Antibody substitutions at the helical face of a PqqD family protein

The surface covered by this antibody Fv was mostly helical, with acidic side chains surrounding aromatic and aliphatic patches. It belonged to a PqqD family protein from the FCB group of bacteria.

Target sequence: MKPKSNLRLRKIGRQYMIVNTRQENVDLSDVFTLNETAAGLWQQMIQGTTAPEELADWLCEIYEVDRETALQDVKKQLAQWKAYGLID

Starting antibody: VH: EVQLVQSGAEVKKPGSSVKVSCKASGYNFTIYALSWVRQAPGQGLEWMGVIKPTLDTTNYAQKFQGRVTITADESTSTAYMELSSLRSEDTAVYYCARRQKSSGEFAFYWGQGTLVTVSS VL: NFMLTQPHSVSESPGKTVTISCTRSSGSITSNIVQWYQQRPGSAPTTVIYESTKRPSGVPDRFSGSIDSSSNSASLTISGLKTEDEADYYCQSFDRSLRIRVFGGGTKLTVL

Modelled complex:
């Protein structure tokens, strides 16, 4: 499970967005906005950390959340990204 | 093994600035957050702020907003905390710290501390 | 943001039990985990409780953490007190929405 290679995370103002870099023009209807936590998870996956357990550990080290909550949040986020076709 | 090694003690005059360094080893510095905490003599712990290099973000305690700047140099795995417009009440030991999983447990790892003395 | 209030000092005899409270001023104590640190003079703090109730390896089982939502507080309990437990103790929580860490004011434990 990994992010699709044509997708890039961009910080535009105060928002984080996933954009498709292979398209000639960016269609705003194709832009996916992420909060800071989700953007952090995306960047961890880009850097090669894709196991849900490792992503949950990272959340616990950044946000001091309990591991059980972190793991459920990660699994939910990954399921949403897979459903939207953003990760393989 | 995680190690956080800080720069040496400093003596500063009121109105000046101080920049304390924290060199990290034993983990991927760019992936994880690093916090700064200070402790005045005989006083409690006071959180100053955090840098998350992966996100290119910082968060500061309201008390220090406008006087503190936390930066990171990923090429040297070193974080910096700069405190400006120093006053005598800024005399403290300054710590860098991070929360880390070790053996299935999450604990804070602390640098050795840097004494900053602000005096005339 | 919220404050964490601890008693300024507590004392008790060796072999007895002490409880140090940590009361949250606004929002629920259960919204975020609570950590506890021990600091002996001249040393950096060390973790004695993480995730509100868990002990790191090497921390004696006489140290325990708890949450009481009715009083909106966390507690550190130390049973079988030893003179080596004499230290300053801090609770700490994290506000996920503001992304800040909040320390309690600290409690000086004296073992008489």
């Amino acid at each position: 499970m990994k992010p699709k290679s044509n997708l890039r995370l961009r910080k535009i103002g105060r928002q984080y967005m996933i954009v498709n870099t292979r398209q000639e023009n960016v269609d705003l209807s194709d832009v996916f906005t992420l909060n800071e936590t989700a953007a952090g998870l995306w960047q961890q996956m880009i850097q090669g950390t894709t196991a849900p357990e490792e992503l949950a550990d990272w959340l616990c080290e950044i946000y001091e959340v309990d591991r059980e909550t972190a793991l459920q949040d990660v699994k939910k986020q990954l399921a949403q990204w897979k459903a939207y076709g953003l990760i393989d | 093994e995680v190690q956080l090694v800080q720069s040496g003690a400093e003596v500063k005059k009121p109105g000046s600035s101080v920049k304390v360094s924290c060199k990290a080893s034993g983990y991927n510095f760019t992936i994880y957050a690093l916090s700064w905490v200070r402790q005045a003599p005989g006083q409690g712990l006071e959180w100053m702020g955090v840098i998350k290099p992966t996100l290119d973000t910082t968060n500061y305690a309201q008390k220090f907003q406008g006087r503190v700047t936390i930066t990171a140099d990923e090429s040297t795995s070193t974080a910096y905390m700069e405190l400006s417009s120093l006053r005598s009440e800024d005399t403290a030991v300054y710590y860098c710290a991070r929360r880390q999983k070790s053996s299935g447990e999450f604990a804070f790892y602390w640098g050795q501390g840097t004494l900053v003395t602000v005096s005339s | 943001n919220f404050m964490l209030t601890q008693p300024h000092s507590v004392s008790e005899s060796p072999g007895k039990t002490v409880t140090i409270s940590c009361t949250r001023s606004s929002g629920s104590i259960t919204s975020n985990i609570v950590q506890w640190y021990q600091q002996r003079p001249g040393s950096a703090p060390t973790t004695v409780i993480y995730e509100s109730t868990k002990r790191p390896s090497g921390v004696p089982d006489r140290f325990s953490g708890s949450i009481d939502s009715s009083s909106n507080s966390a507690s550190l309990t130390i049973s079988g007190l030893k003179t080596e437990d004499e230290a300053d103790y801090y609770c700490q929580s994290f506000d996920r929405s503001l992304r800040i860490r909040v320390f309690g004011g600290g409690t000086k434990l004296t073992v008489l």

All structures and outcomes here were computed, and none was confirmed by experiment. HC and LC mark the antibody's heavy and light chains, each numbered sequentially; residues without a chain label are the target's.

1. We begin with HC I31K, where isoleucine made a backbone hydrogen bond with Trp58. All told, the variant was predicted to bind more strongly, and it became the parent sequence, the basis for further substitutions. Lysine kept the bond and lay against Gln44 and Trp58, so its longer reach probably helped.

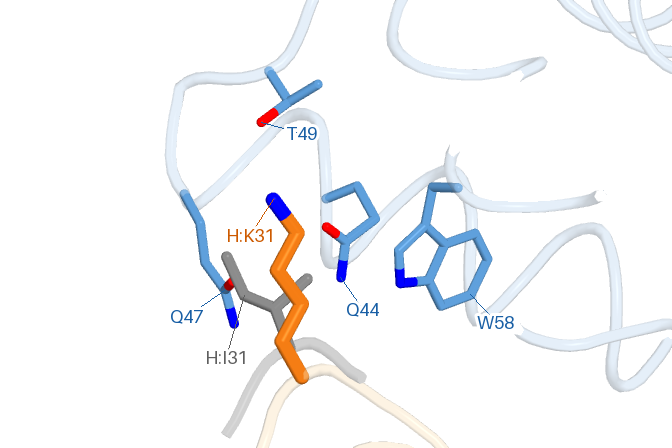
HC I31K beside Gln44 and Trp58, with the old side chain gray, the new one orange and target residues blue. In every panel, a dashed line is a polar contact in that particular model; the text goes by what most predictions agree on, which may be fewer bonds.

2. HC K52H and L55Y came together. The lysine had paired with Glu36 and touched Ile62 and Tyr63; the leucine had touched Glu36 and made a backbone bond with Tyr16. With both substitutions, predicted binding appeared greatly diminished. No reliable complex emerged, leaving the cause open.

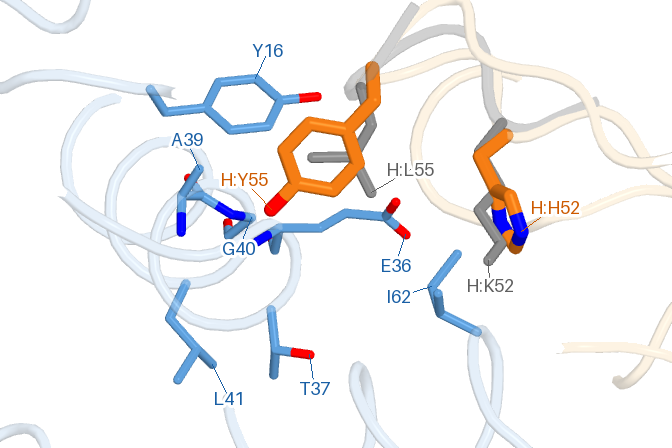
HC K52H and L55Y overlaid on the earlier pose, near Tyr16, Glu36 and Ile62.

3. HC L55N and K101N changed that same leucine and a lysine that formed a salt bridge with Asp57 and touched Glu61. In the prediction, this pair fell far short of the parent sequence. The antibody could not be placed with confidence, and neither substitution could be singled out.

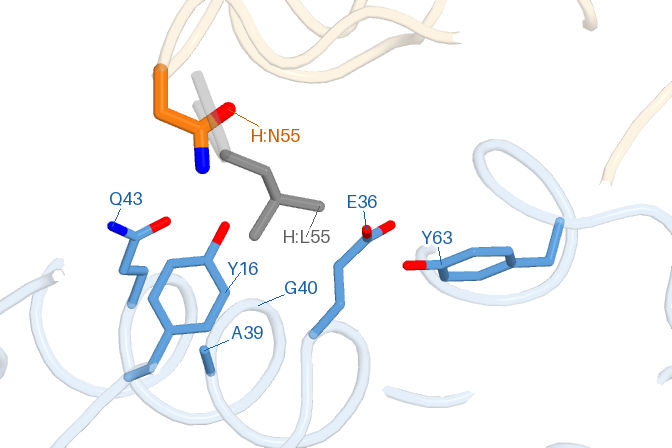
HC L55N overlaid on the earlier pose, near Tyr16, Glu36 and Gly40.

4. HC K52P, T54V and L55I altered the loop that met Glu36 and Tyr16, including a threonine hydrogen-bonded to Gln43. The modelled variant engaged the target far less strongly than the parent sequence did. Its placement was uncertain, though proline may have distorted the loop.

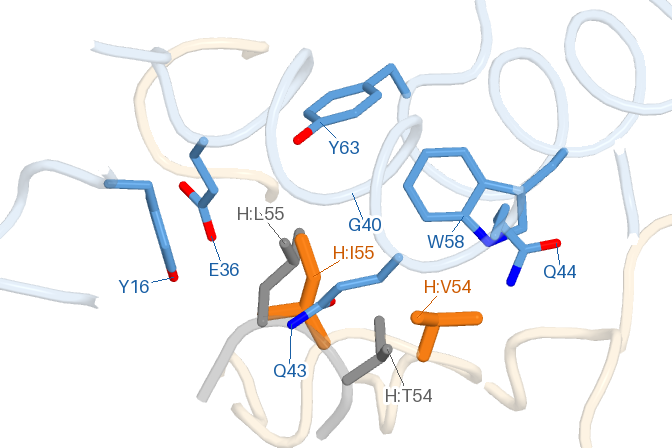
HC T54V and L55I near Tyr16, Glu36 and Gln43.

5. HC T54I replaced only that threonine, the partner of Gln43. Overall, predicted binding was stronger, and the substitution was kept. Isoleucine gave up the hydrogen bonds and rested against Gln43 and Gln47, while neighbouring contacts shifted. Glutamines carry methylene groups as well as polar tips, and covering them was perhaps worth more than the bonds.

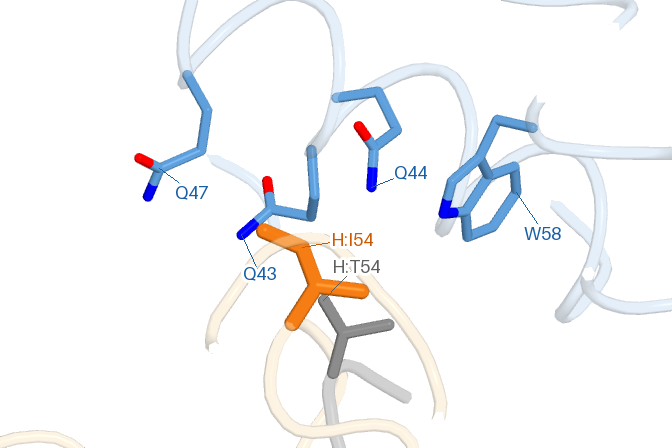
HC T54I beside Gln43 and Gln47.

6. HC L55Y replaced a leucine now nestled against Tyr16, Glu36, Ala39 and Gly40. With tyrosine present, computed binding appeared diminished. It hydrogen-bonded to Tyr63 and the Glu36 backbone but left Tyr16 and Ala39, suggesting that the large ring fitted this patch less well.

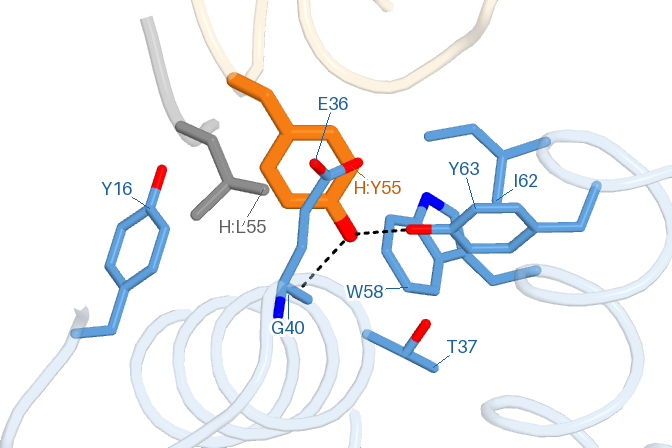
HC L55Y among Tyr16, Glu36, Gly40 and Tyr63.

7. HC T30K changed a threonine that only grazed Gln47. In predicted binding, the design roughly matched the parent sequence, which stayed in place. Lysine made fuller contact with Gln47, apparently too peripheral a gain to matter.

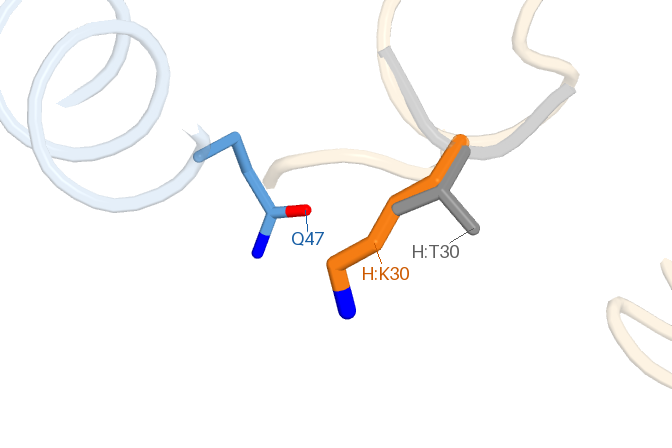
HC T30K beside Gln47.

8. HC R99Y replaced an arginine that bonded to the Cys60 backbone and leaned on Glu64. The modelled variant engaged the target about as strongly as the parent sequence and was not kept. Tyrosine lay against Glu61 and Glu64, perhaps making up for the lost bond.

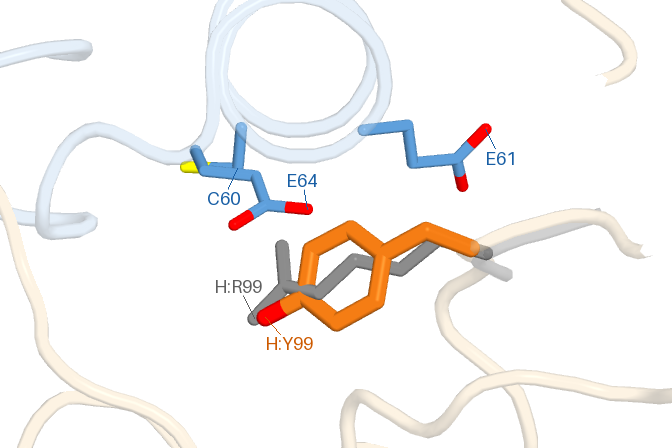
HC R99Y near Cys60, Glu61 and Glu64.

9. LC R101T replaced an arginine with a salt bridge to Glu64 and a hydrogen bond to the Glu61 backbone. All told, the variant was predicted to bind far more weakly. Threonine hardly reached Glu64, which suggested that this site needed arginine's length and positive charge.

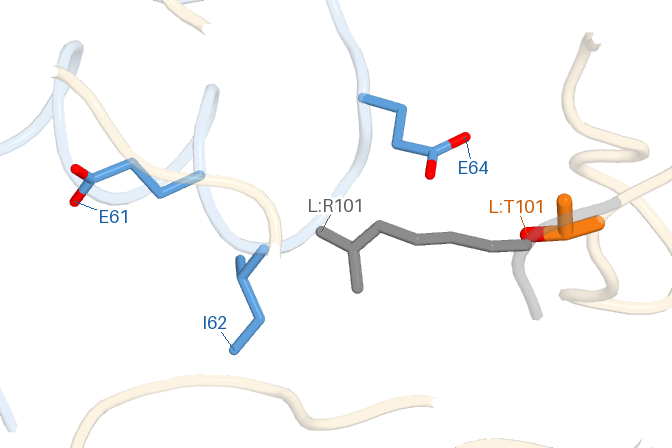
LC R101T near Glu61, Ile62 and Glu64.

10. HC T57Q and Q100N changed marginal residues: the threonine brushed Lys11, Tyr16 and Glu36, and the glutamine brushed Glu61. In their presence, modelled binding appeared sharply reduced. HC Gln57 bonded to Glu36, and HC Asn100 stayed marginal. Losses elsewhere, including the bond from LC Arg101 to Glu61, may have outweighed the gain.

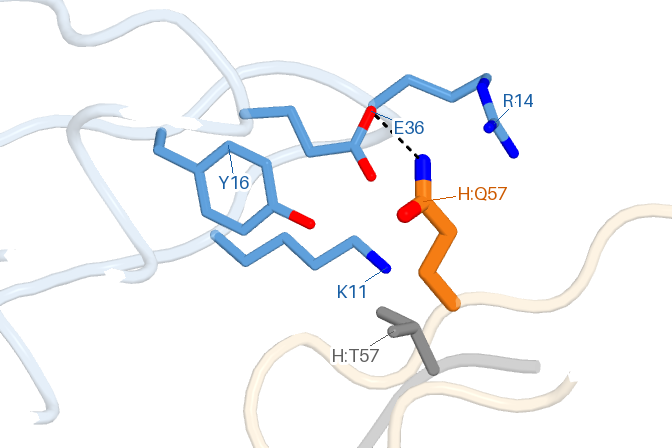
HC T57Q near Lys11, Tyr16 and Glu36.

11. HC R99S, HC F108Y and LC R101W all lay around Glu64, which both arginines contacted and the phenylalanine skimmed. This set was predicted to underperform the parent sequence by a wide margin. It gave no dependable pose, though losing LC Arg101 was a plausible cause, given design 9.

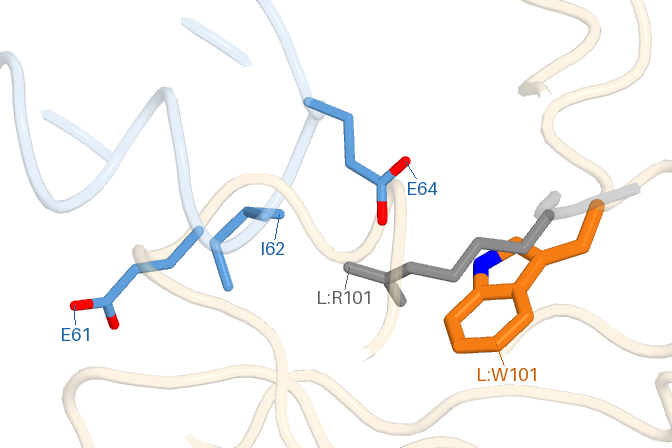
LC R101W overlaid on the earlier pose, near Glu61 and Glu64.

12. Next came HC S103Y with LC F94Y and LC R99K. The serine had no lasting contact, the phenylalanine touched Tyr63 and Glu64, and the arginine touched Tyr63 and paired with Glu36. The modelled variant engaged the target more strongly, and all three substitutions entered the parent sequence. HC Tyr103 found no steady partner, and both LC positions kept their packing, although the salt bridge disappeared. These contacts did not explain the gain.

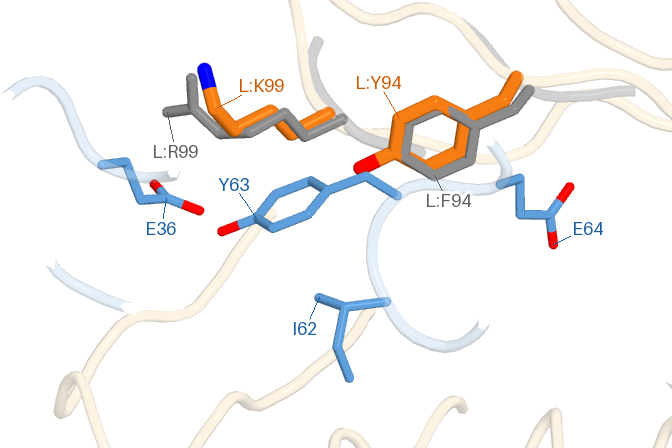
LC F94Y and R99K near Glu36, Tyr63 and Glu64.

13. HC T30K returned alongside HC K52I. The threonine had no stable partner, while HC Lys52 still paired with Glu36 and touched Ile62 and Tyr63. Altogether, predicted binding was stronger, and both were carried forward. HC Lys30 grazed Gln47, HC Ile52 kept the nonpolar contacts, and its loop gained backbone bonds with Tyr16 and Lys11. Since HC T30K alone had changed little earlier, isoleucine was the likelier contributor, perhaps suiting its hydrophobic neighbours better than a charge did.

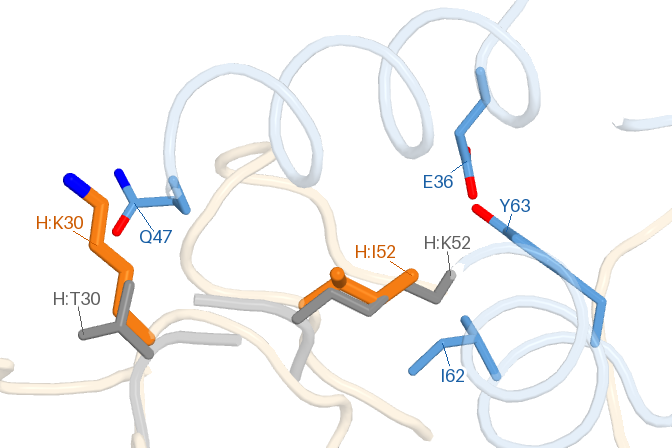
HC K52I and T30K with Glu36, Gln47, Ile62 and Tyr63.

14. HC I54N, HC L55D and LC Y94I changed the residues covering, respectively, Gln43 and Gln47, the patch around Gly40, and Tyr63 and Glu64. With these present, computed binding appeared greatly diminished. No trustworthy arrangement was found; lost packing and an aspartate near acidic Glu36 were possible causes.

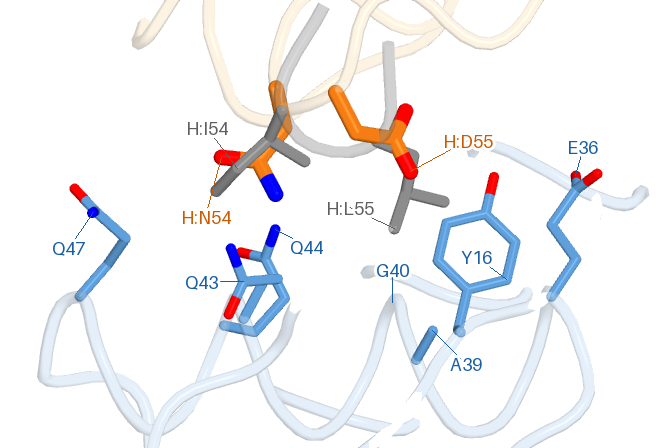
HC I54N and L55D overlaid on the earlier pose, near Glu36, Gly40 and Gln43.

15. HC L55F, T57H and R99H replaced the leucine on that patch, the threonine at its fringe and the arginine bonded to Cys60. The set stood far below the parent sequence in predicted binding. Its geometry was unresolved, so crowding by the new rings remained a guess.

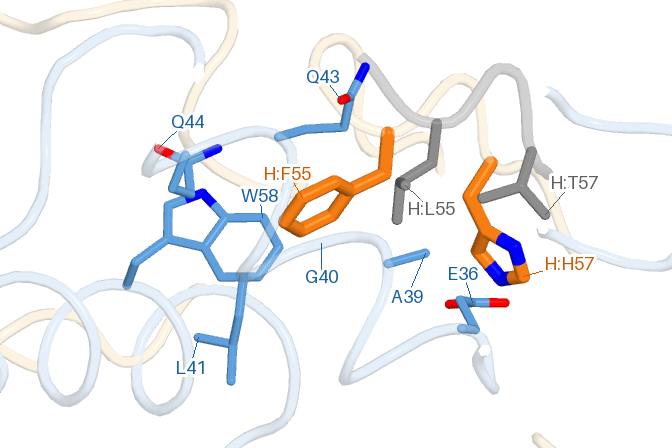
HC L55F and T57H overlaid on the earlier pose, near Glu36, Ala39 and Gly40.

16. HC Y32H, T57S and K101I changed a tyrosine against Trp58 and Glu61, the fringe threonine, and the lysine paired with Asp57 but close to positive Arg67. The modelled variant engaged the target about as strongly as the parent sequence and was set aside. Histidine bonded to Glu61, serine bonded to Glu36, and isoleucine covered Asp57, Cys60 and Glu61. Gains and losses may have cancelled.

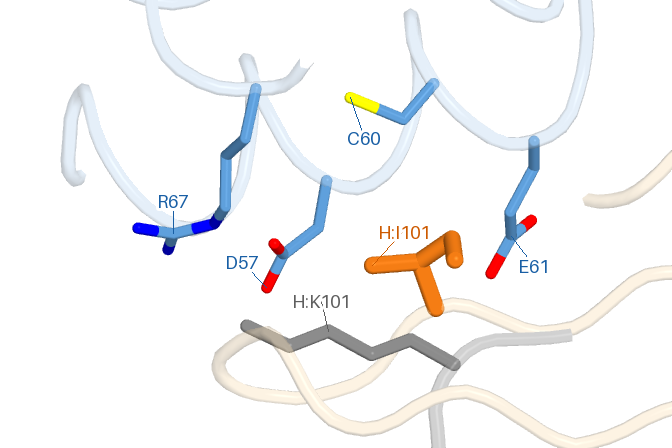
HC K101I near Asp57, Cys60, Glu61 and Arg67.

17. HC Q100H changed the glutamine that only brushed Glu61. On balance, predicted binding was weaker. Histidine made equally faint contact, while HC Ile52 lost touch with Tyr63, so the effect was possibly indirect.

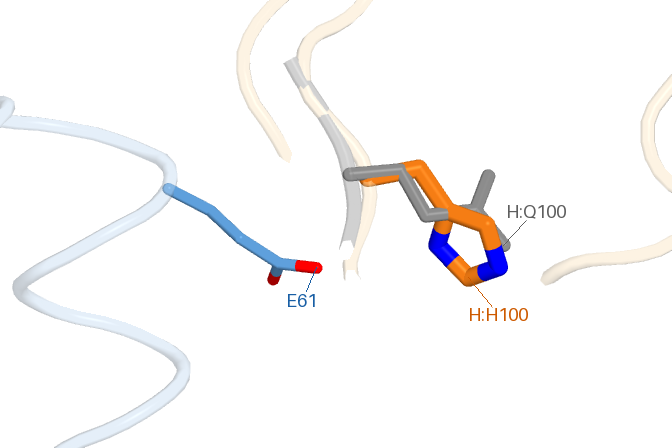
HC Q100H beside Glu61.

18. HC L55Q replaced the leucine against Tyr16, Glu36, Ala39 and Gly40. With glutamine present, predicted binding appeared much diminished. It kept the Tyr16 backbone bond and added a bond to the Glu36 backbone, but packed only against Gly40. As with tyrosine, hydrogen bonding seemed a poor exchange for leucine's nonpolar fit.

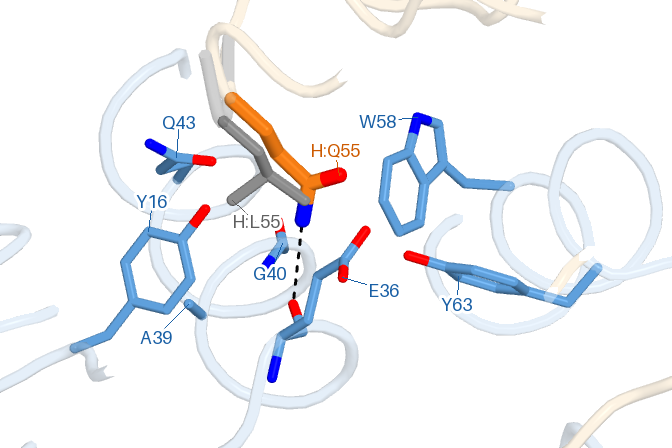
HC L55Q among Tyr16, Glu36, Ala39 and Gly40.

The best overall was design 13, carrying HC T30K, I31K, K52I, T54I and S103Y with LC F94Y and R99K. Its interface was confidently modelled, and its predicted binding far exceeded that of the start.

Final antibody: VH: EVQLVQSGAEVKKPGSSVKVSCKASGYNFKKYALSWVRQAPGQGLEWMGVIIPILDTTNYAQKFQGRVTITADESTSTAYMELSSLRSEDTAVYYCARRQKSYGEFAFYWGQGTLVTVSS VL: NFMLTQPHSVSESPGKTVTISCTRSSGSITSNIVQWYQQRPGSAPTTVIYESTKRPSGVPDRFSGSIDSSSNSASLTISGLKTEDEADYYCQSYDRSLKIRVFGGGTKLTVL

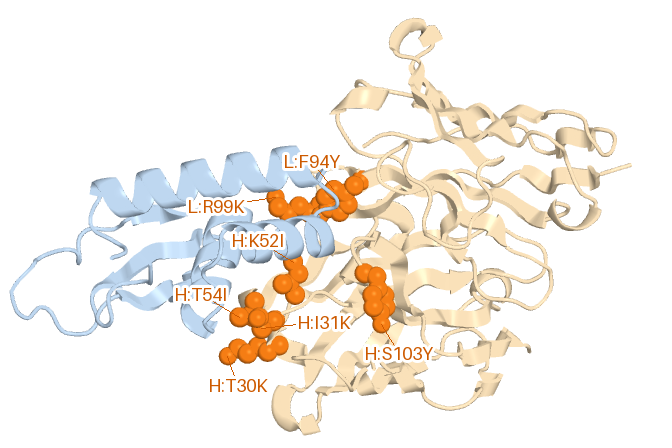
The final complex, with the target pale blue, the antibody pale orange and side chains changed from the start as orange spheres.

What, then, did this target want? Along its acidic stretch, the predictions favored a long, positive side chain at LC 101, facing Glu64. HC Arg98 paired with Glu61 and an aromatic ring at LC 94 covered Tyr63, though neither position was tested alone. Charge seemed more negotiable at HC 99 and HC 101.

Elsewhere, the predictions favored lysine at HC 31 and aliphatic side chains in the second HC loop: leucine at HC 55 over Ala39 and Gly40, isoleucine at HC 54 against the glutamines, and probably isoleucine at HC 52 against Ile62 and Tyr63. They argued against polar or aromatic replacements for HC Leu55, against removing LC Arg101, and against assuming that a residue with little contact, such as HC Gln100, was free to change.